# Redesigning a helical minibinder for ribosomal RNA methyltransferase H

The target is ribosomal RNA large subunit methyltransferase H from Bacteroidota: MKITLIFVGKTEDDFIKVGIEKYVSRLSHYIKLEIVEIKNIKAPKSIAKENLKSLEYEQVEKCLANDDTVYLFDENGKEYSSIGFSDFIKKSMVNSIKNLVFIVGGAYGFSEKLEKRANGKISLSKMTFTHQMVRLIIVEQIYRAFTIINNEPYHHN

The starting design is a 94-residue minibinder: SARAELLAILLRLMRRIAESPRSAEDLIRAFREAFEELAAAMEELRRRSPGEDGPDFREFAREMREAFEEFFARQFRRAIEDEDDDDDRRRRRR

Co-folded model of the target and the binder:
Amino acid sequence: MKITLIFVGKTEDDFIKVGIEKYVSRLSHYIKLEIVEIKNIKAPKSIAKENLKSLEYEQVEKCLANDDTVYLFDENGKEYSSIGFSDFIKKSMVNSIKNLVFIVGGAYGFSEKLEKRANGKISLSKMTFTHQMVRLIIVEQIYRAFTIINNEPYHHN
Amino acid sequence: SARAELLAILLRLMRRIAESPRSAEDLIRAFREAFEELAAAMEELRRRSPGEDGPDFREFAREMREAFEEFFARQFRRAIEDEDDDDDRRRRRR
């Protein structure tokens, strides 16, 4: 199984880039992980939210295969604990999912078309992080899930 | 007040992170756990003090969340810089 992370919009902060890279390097020992960043949409600031989301969907769709299993990270999605999320990933591997895709949306969320394409929505926290910080948190949460799957200590306190 | 209580919680979380030197990875985990605690405290304060839950308090809470994220960014940048310096020293010894 491969995991693909799609970030809608470029990662701007250097410390977030470095943090993501560190966790991606660690994750390479457990799973094939790919990160795809969707470039910022060139549009006037006055663009209607729904039009921006539709343009973002068009770019995301180009990165998706029909048989991809797609989940959206959304604070209103199904809530998972760290253990619950590890079980979710383990189940996906047992069910022979080829490409498990997680999408982190832009500032205005997801288009209706993308929500209909997705297999579901997931929440790992009810917190509202900035859209940049969420990326780092999600990569850390995926790493934590694999340490749980493999019964390894992530950190001893 | 709800504002004073939120600020006290934020300062306690910031001190906890600052006083426990960690690798960059450990900082990410510590920040996630502390931020979850802050979010839970915000929800609890809204529930206990509905008369104080207005636009001004919500803006204050947003500012406190952003301050905590900025604090983490500084701690994380510092942790990364220390790791890079150690790697450079090891290379020069070899």

On the target, the site includes a helical stretch bearing F15, V18, K22, Y23 and R26, and another bearing M133, L136, I137, E140 and R144. Loops add D13, K126 to T130, and Y154. The binder meets this surface with its helices 2 and 3.

All structures and binding effects here are computed, not measured. Each step mutates the template, meaning the best binder so far, and is compared with it.

## Helix 2 and the hydrophobic center

Step 1 combines A24D, F31M and I80V. Binder A24 grazes target K22, F31 rests on target F129, M133 and I137, and I80 on target F15 and V18. What the trio produces is weaker predicted binding, so it is dropped. No reliable pose emerges, and the loss cannot be assigned to one mutation.

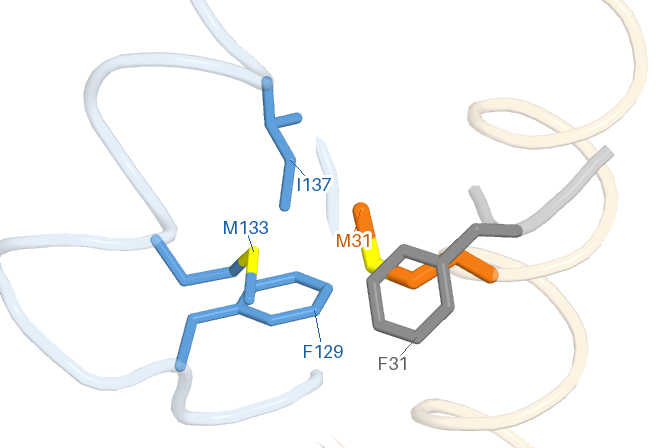
F31M beside target F129, M133 and I137, with the old side chain gray, the new one orange and target residues blue. These views use one predicted model apiece and draw its polar contacts as dashes; a bond that most other predictions lack is treated as absent in the text.

Step 2 is E25D. The glutamate packs against target Y23 and R26, hydrogen-bonding through backbone with the first and forming a salt bridge with the second. Per the model, E25D probably enhances recognition of the target, and it joins the template. Aspartate keeps the salt bridge, hydrogen-bonds to Y23 and reaches target Y154. The shorter acid may fit better here, although binder R29 leaves Y154 and binder R32 loses its salt bridge to target E140.

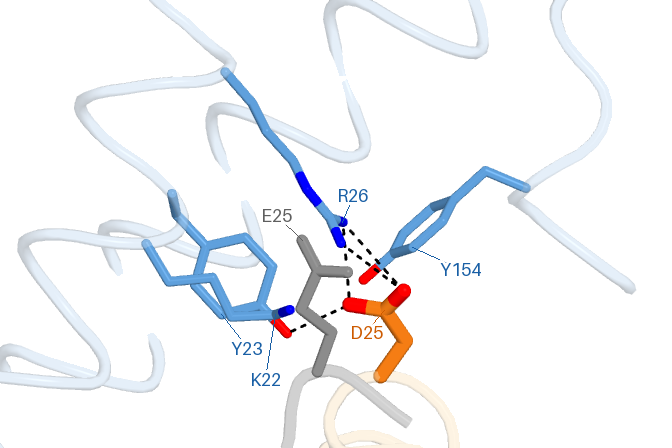
E25D among target K22, Y23, R26 and Y154.

Step 3 pairs I28F with F35A. I28 contacts target Y23, L136 and E140, while F35 covers target M127 and F129. The model says the pair leaves the interface essentially intact, and the template stands. F28 adds target I137, whereas A35 retains only M127. The changes may offset each other, or each may matter little.

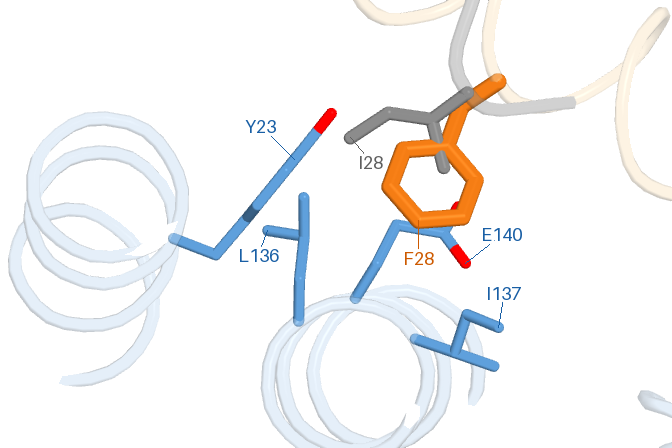
I28F with target Y23, L136, I137 and E140.

Step 4 introduces F31L, R77S and I80V. In this template F31 lies on target F129, R77 on target F15, and I80 on target V18 and K22. The predicted consequence is preserved binding, and none is adopted. L31 only brushes target M133 and I137, S77 scarcely reaches F15, and V80 keeps V18. These positions appear to tolerate some trimming.

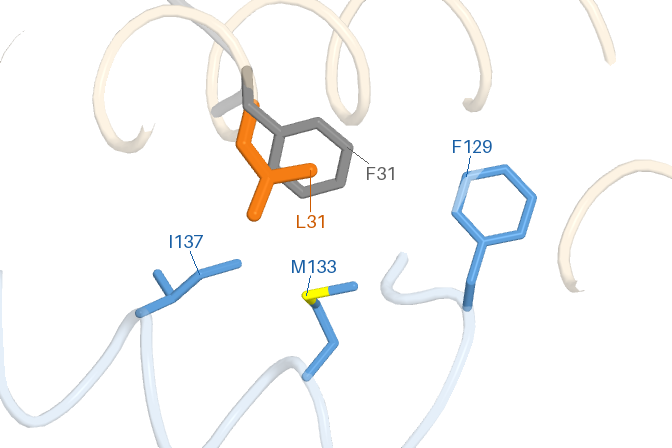
F31L near target F129, M133 and I137.

Step 5 makes R29Q and E36L. R29 skims target R144 and H156, and E36 skims target L124 and S125. This variant is expected to bind much like the template, which is retained. Q29 remains marginal at R144, and L36 grazes target M127. Neither position makes substantial contact before or after, which probably explains the indifference.

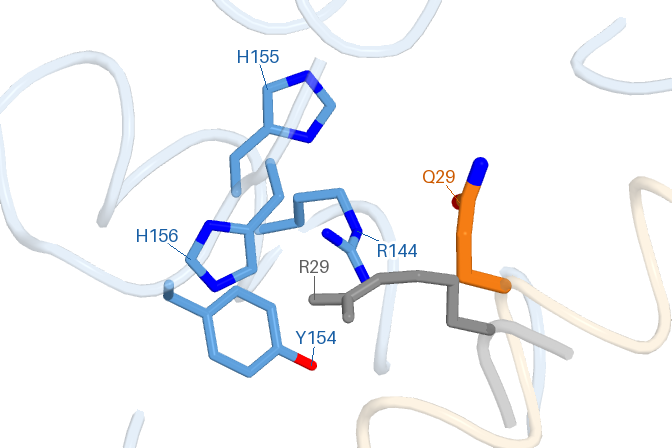
R29Q facing target R144, Y154, H155 and H156.

## The F15 patch and the M127 loop

Step 6 brings A39H, E70Q and A73L. A39 sits on target M127 and A73 on target F15, while E70 has no steady partner. What these mutations do to predicted binding is strengthen it, and all three are carried forward. H39 adds target K126, Q70 approaches target D13, and L73 spans target F15, I16 and M133. Leucine plausibly fills hydrophobic space that alanine leaves empty, and glutamine removes a negative charge near D13, but their contributions are not separated.

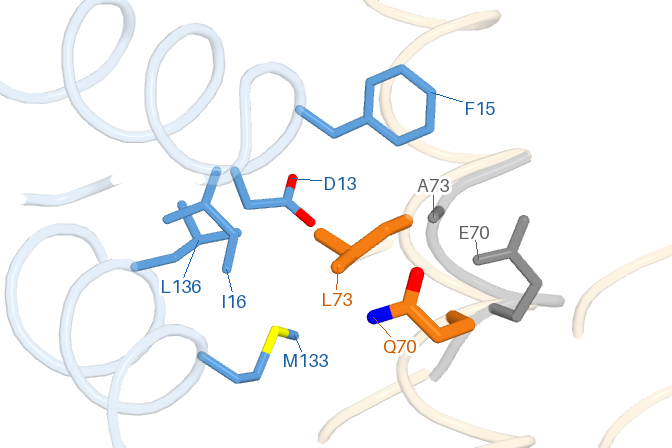
A73L and E70Q with target D13, F15, I16, M133 and L136.

Step 7 couples R77V with D88R. R77 leans on target F15, and D88 makes no lasting target contact. What the pair yields in the model is tighter binding, so both enter the template. V77 packs on target F15 and V18, while R88 stays unengaged. Elsewhere, binder Q70 now hydrogen-bonds to target D13, binder R74 meets F15 and binder F76 meets target Y23. A compact nonpolar side chain probably suits this patch, though an indirect effect of D88R remains possible.

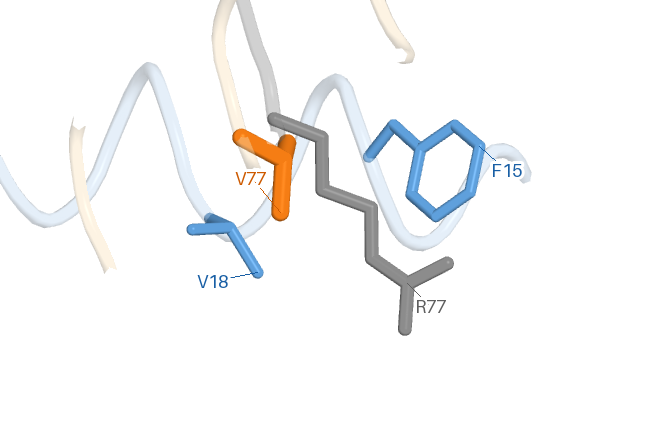
R77V against target F15 and V18.

Step 8 tries F35A with D87E. F35 lies over target M127 and F129, and D87 has no regular partner. Per the model, the pair probably leaves recognition intact, and the template is unchanged. Alanine still touches both residues, binder F31 gains target I137, and E87 remains uninvolved. Neighboring side chains may make up for the missing ring.

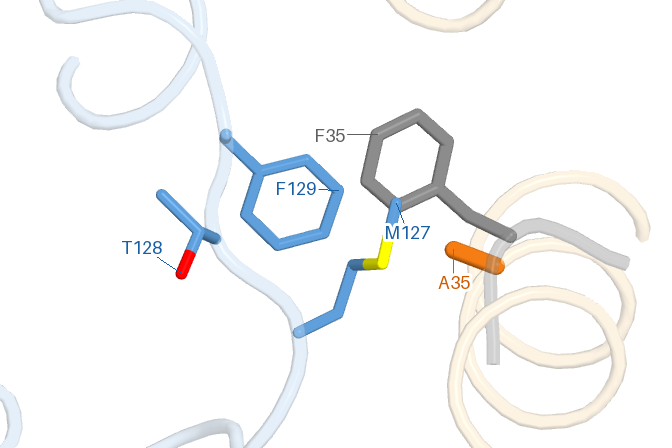
F35A beside target M127, T128 and F129.

## Around K22, T130 and E140

Step 9 is E83L, at a glutamate that forms a salt bridge with target K22. The model says this severely weakens the interface, and it is discarded. The binder can no longer be placed with confidence. Leucine cannot pair with lysine's charge, so the salt bridge is probably an important anchor.

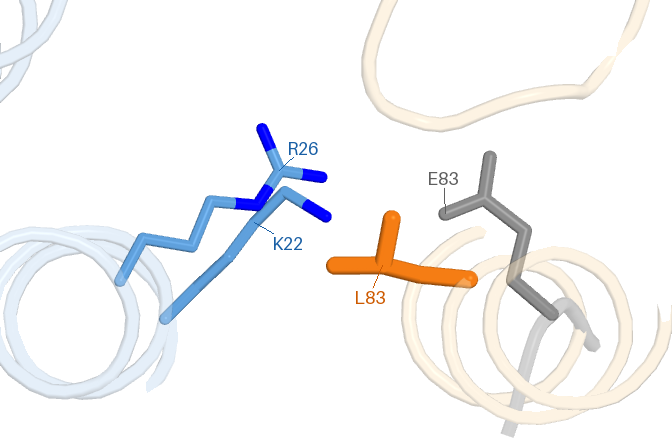
E83L laid onto the template's pose, near target K22 and R26.

Step 10 combines E69A, F76L and I80Y. E69 hydrogen-bonds to the side chain and backbone of target T130 and packs against target M133. F76 contacts target G19, Y23 and L136, and I80 contacts target V18 and K22. The computed consequence is greatly weakened binding, and the template stays. No dependable pose remains. Lost hydrogen bonds, a missing aromatic ring or crowding by tyrosine could each contribute.

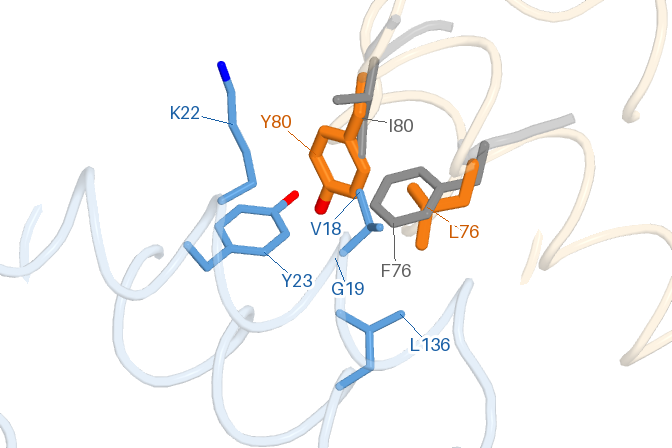
I80Y and F76L with target V18, G19, K22, Y23 and L136.

Step 11 joins R32M to F35A. R32 packs on target I137 and again bridges to target E140, but lies near the like charge of target R144. F35 covers target M127 and F129. For this variant, the interface is predicted to bind about as well, and neither mutation is kept. M32 packs on F129 and I137, and A35 keeps both partners. Added packing and relief from repulsion may balance the lost salt bridge.

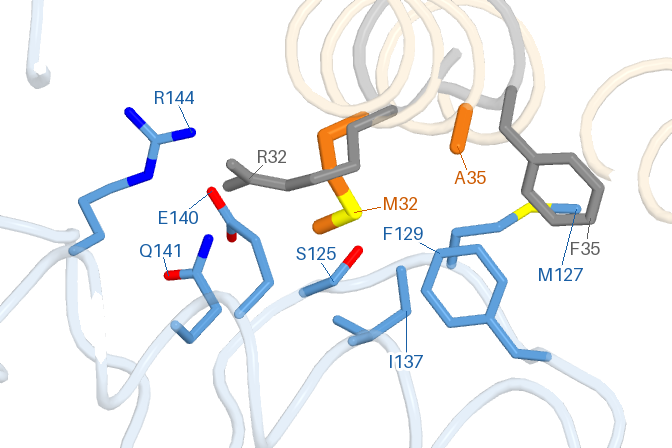
R32M and F35A amid target S125, M127, F129, I137, E140, Q141 and R144.

Step 12 makes A24S and E83I. Both original residues meet target K22, the alanine by packing and the glutamate by charge pairing. What the pair does to modelled binding is weaken it sharply, so it is set aside. The pose becomes uncertain. As in step 9, losing the acid at 83 could suffice, which leaves serine's own effect unknown.

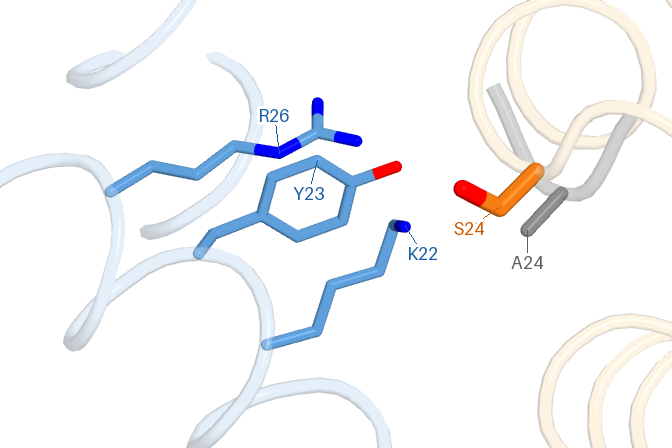
A24S laid onto the template's pose, beside target K22, Y23 and R26.

Step 13 introduces R29I and E69V. R29 lightly touches target R144 and H156, while E69 hydrogen-bonds to target T130 and rests on target M133. What this produces is far weaker predicted binding, and the template holds. I29 packs on R144, V69 keeps only M133, and binder I28 slips off target L136. Since position 29 accepts glutamine in step 5, the lost T130 bonds are the likelier cause, although neither mutation is tested alone.

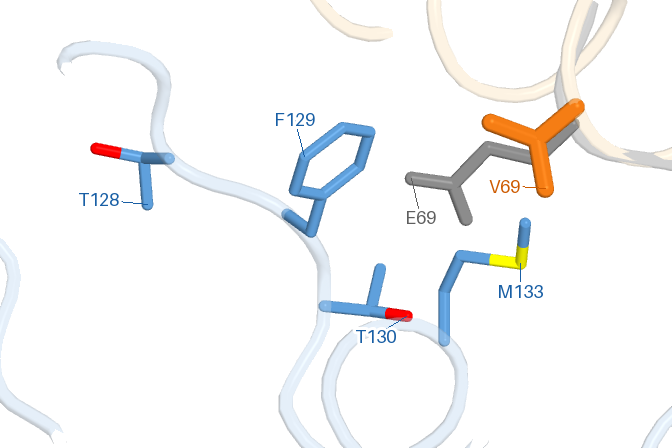
E69V next to target T128, F129, T130 and M133.

## The target-facing side of helix 2

Step 14 applies F35A alone, removing the ring that lies on target M127 and F129. Per the model, recognition is probably about the same, and the template keeps F35. Alanine retains both contacts. Binder E36 leaves M127, but binder L38 takes it up, binder H39 meets target K126 and binder F31 meets target I137. The ring appears dispensable, perhaps because its neighbors compensate.

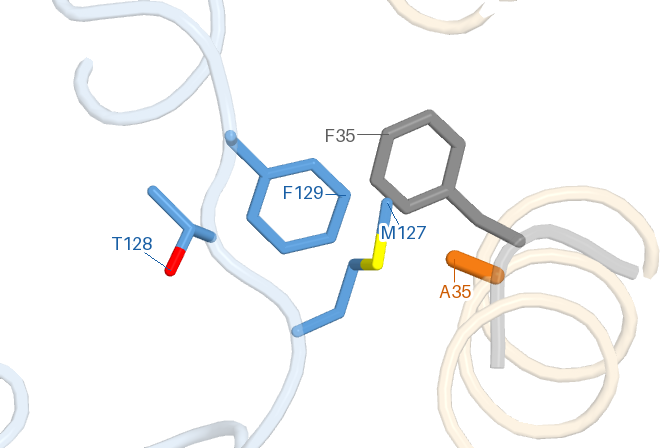
F35A with target M127, T128 and F129.

Step 15 is A24Q, where alanine packs against target K22. The model says this drastically weakens the interface, and alanine stays. No convincing pose is found. Every variant that replaces A24 with something larger and more polar fares worse, though only this one isolates the position. Space beside K22 is probably tight.

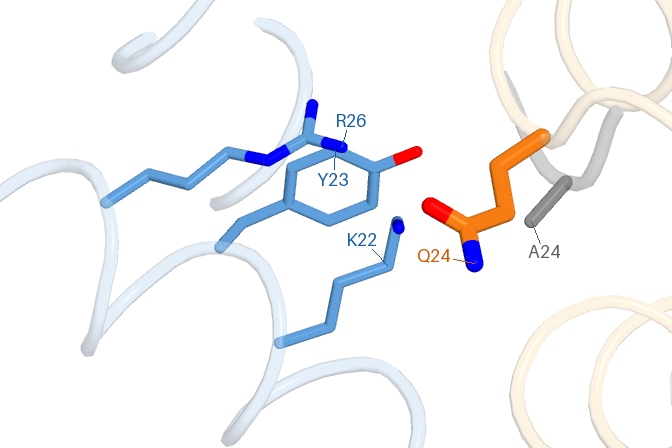
A24Q laid onto the template's pose, by target K22, Y23 and R26.

Step 16 is I28T. The isoleucine nestles among target Y23, L136, I137 and E140. The predicted consequence is much weaker binding, and the mutation is rejected. The model finds no trustworthy placement. Threonine is also beta-branched, but it is smaller and brings a hydroxyl into largely nonpolar surroundings. With phenylalanine tolerated in step 3, hydrophobic bulk seems to be the requirement.

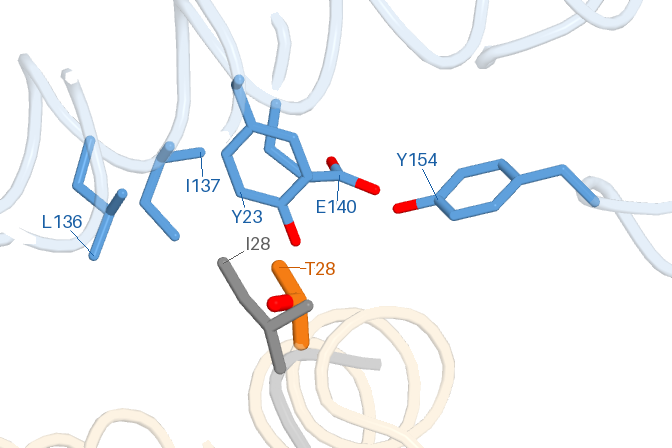
I28T among target Y23, L136, I137, E140 and Y154.

## The assembled interface

The best design is the template from step 7, carrying E25D, A39H, E70Q, A73L, R77V and D88R. It is predicted to bind far better than the starting design, with a confidently modelled interface.

Its sequence is: SARAELLAILLRLMRRIAESPRSADDLIRAFREAFEELHAAMEELRRRSPGEDGPDFREFAREMREAFEQFFLRQFVRAIEDEDDDDRRRRRRR

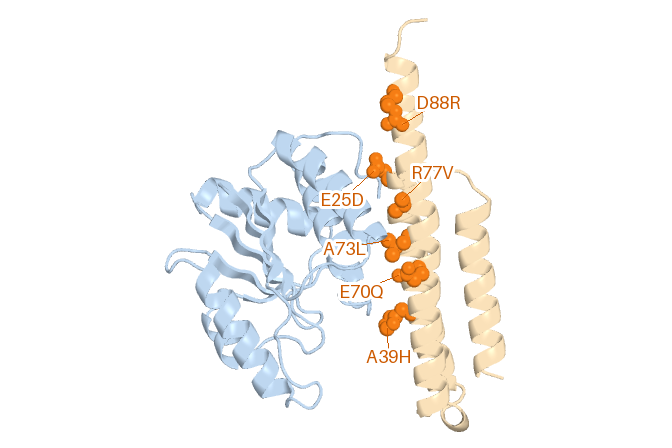
The whole final complex, with the target pale blue, the binder pale orange and side chains that differ from the start as orange spheres.

The predictions favor a hydrophobic center ringed by specific polar contacts. Binder position 28 needs a sizeable nonpolar side chain against target Y23 and L136. Leucine at 73 and valine at 77, each introduced alongside other mutations, appear to suit the patch around target F15. Binder F76 is worth retaining, though its role is never isolated.

At the rim, the model favors aspartate at binder position 25 for target Y23 and R26, glutamate at 83 for target K22, and probably glutamate at 69 for target T130. Binder position 35 tolerates alanine, and 29, 31, 32 and 36 accept some substitutions without predicted gain. The changes to avoid are enlarging binder A24, putting a small polar residue at 28, and exchanging the acids at 69 or 83 for nonpolar side chains.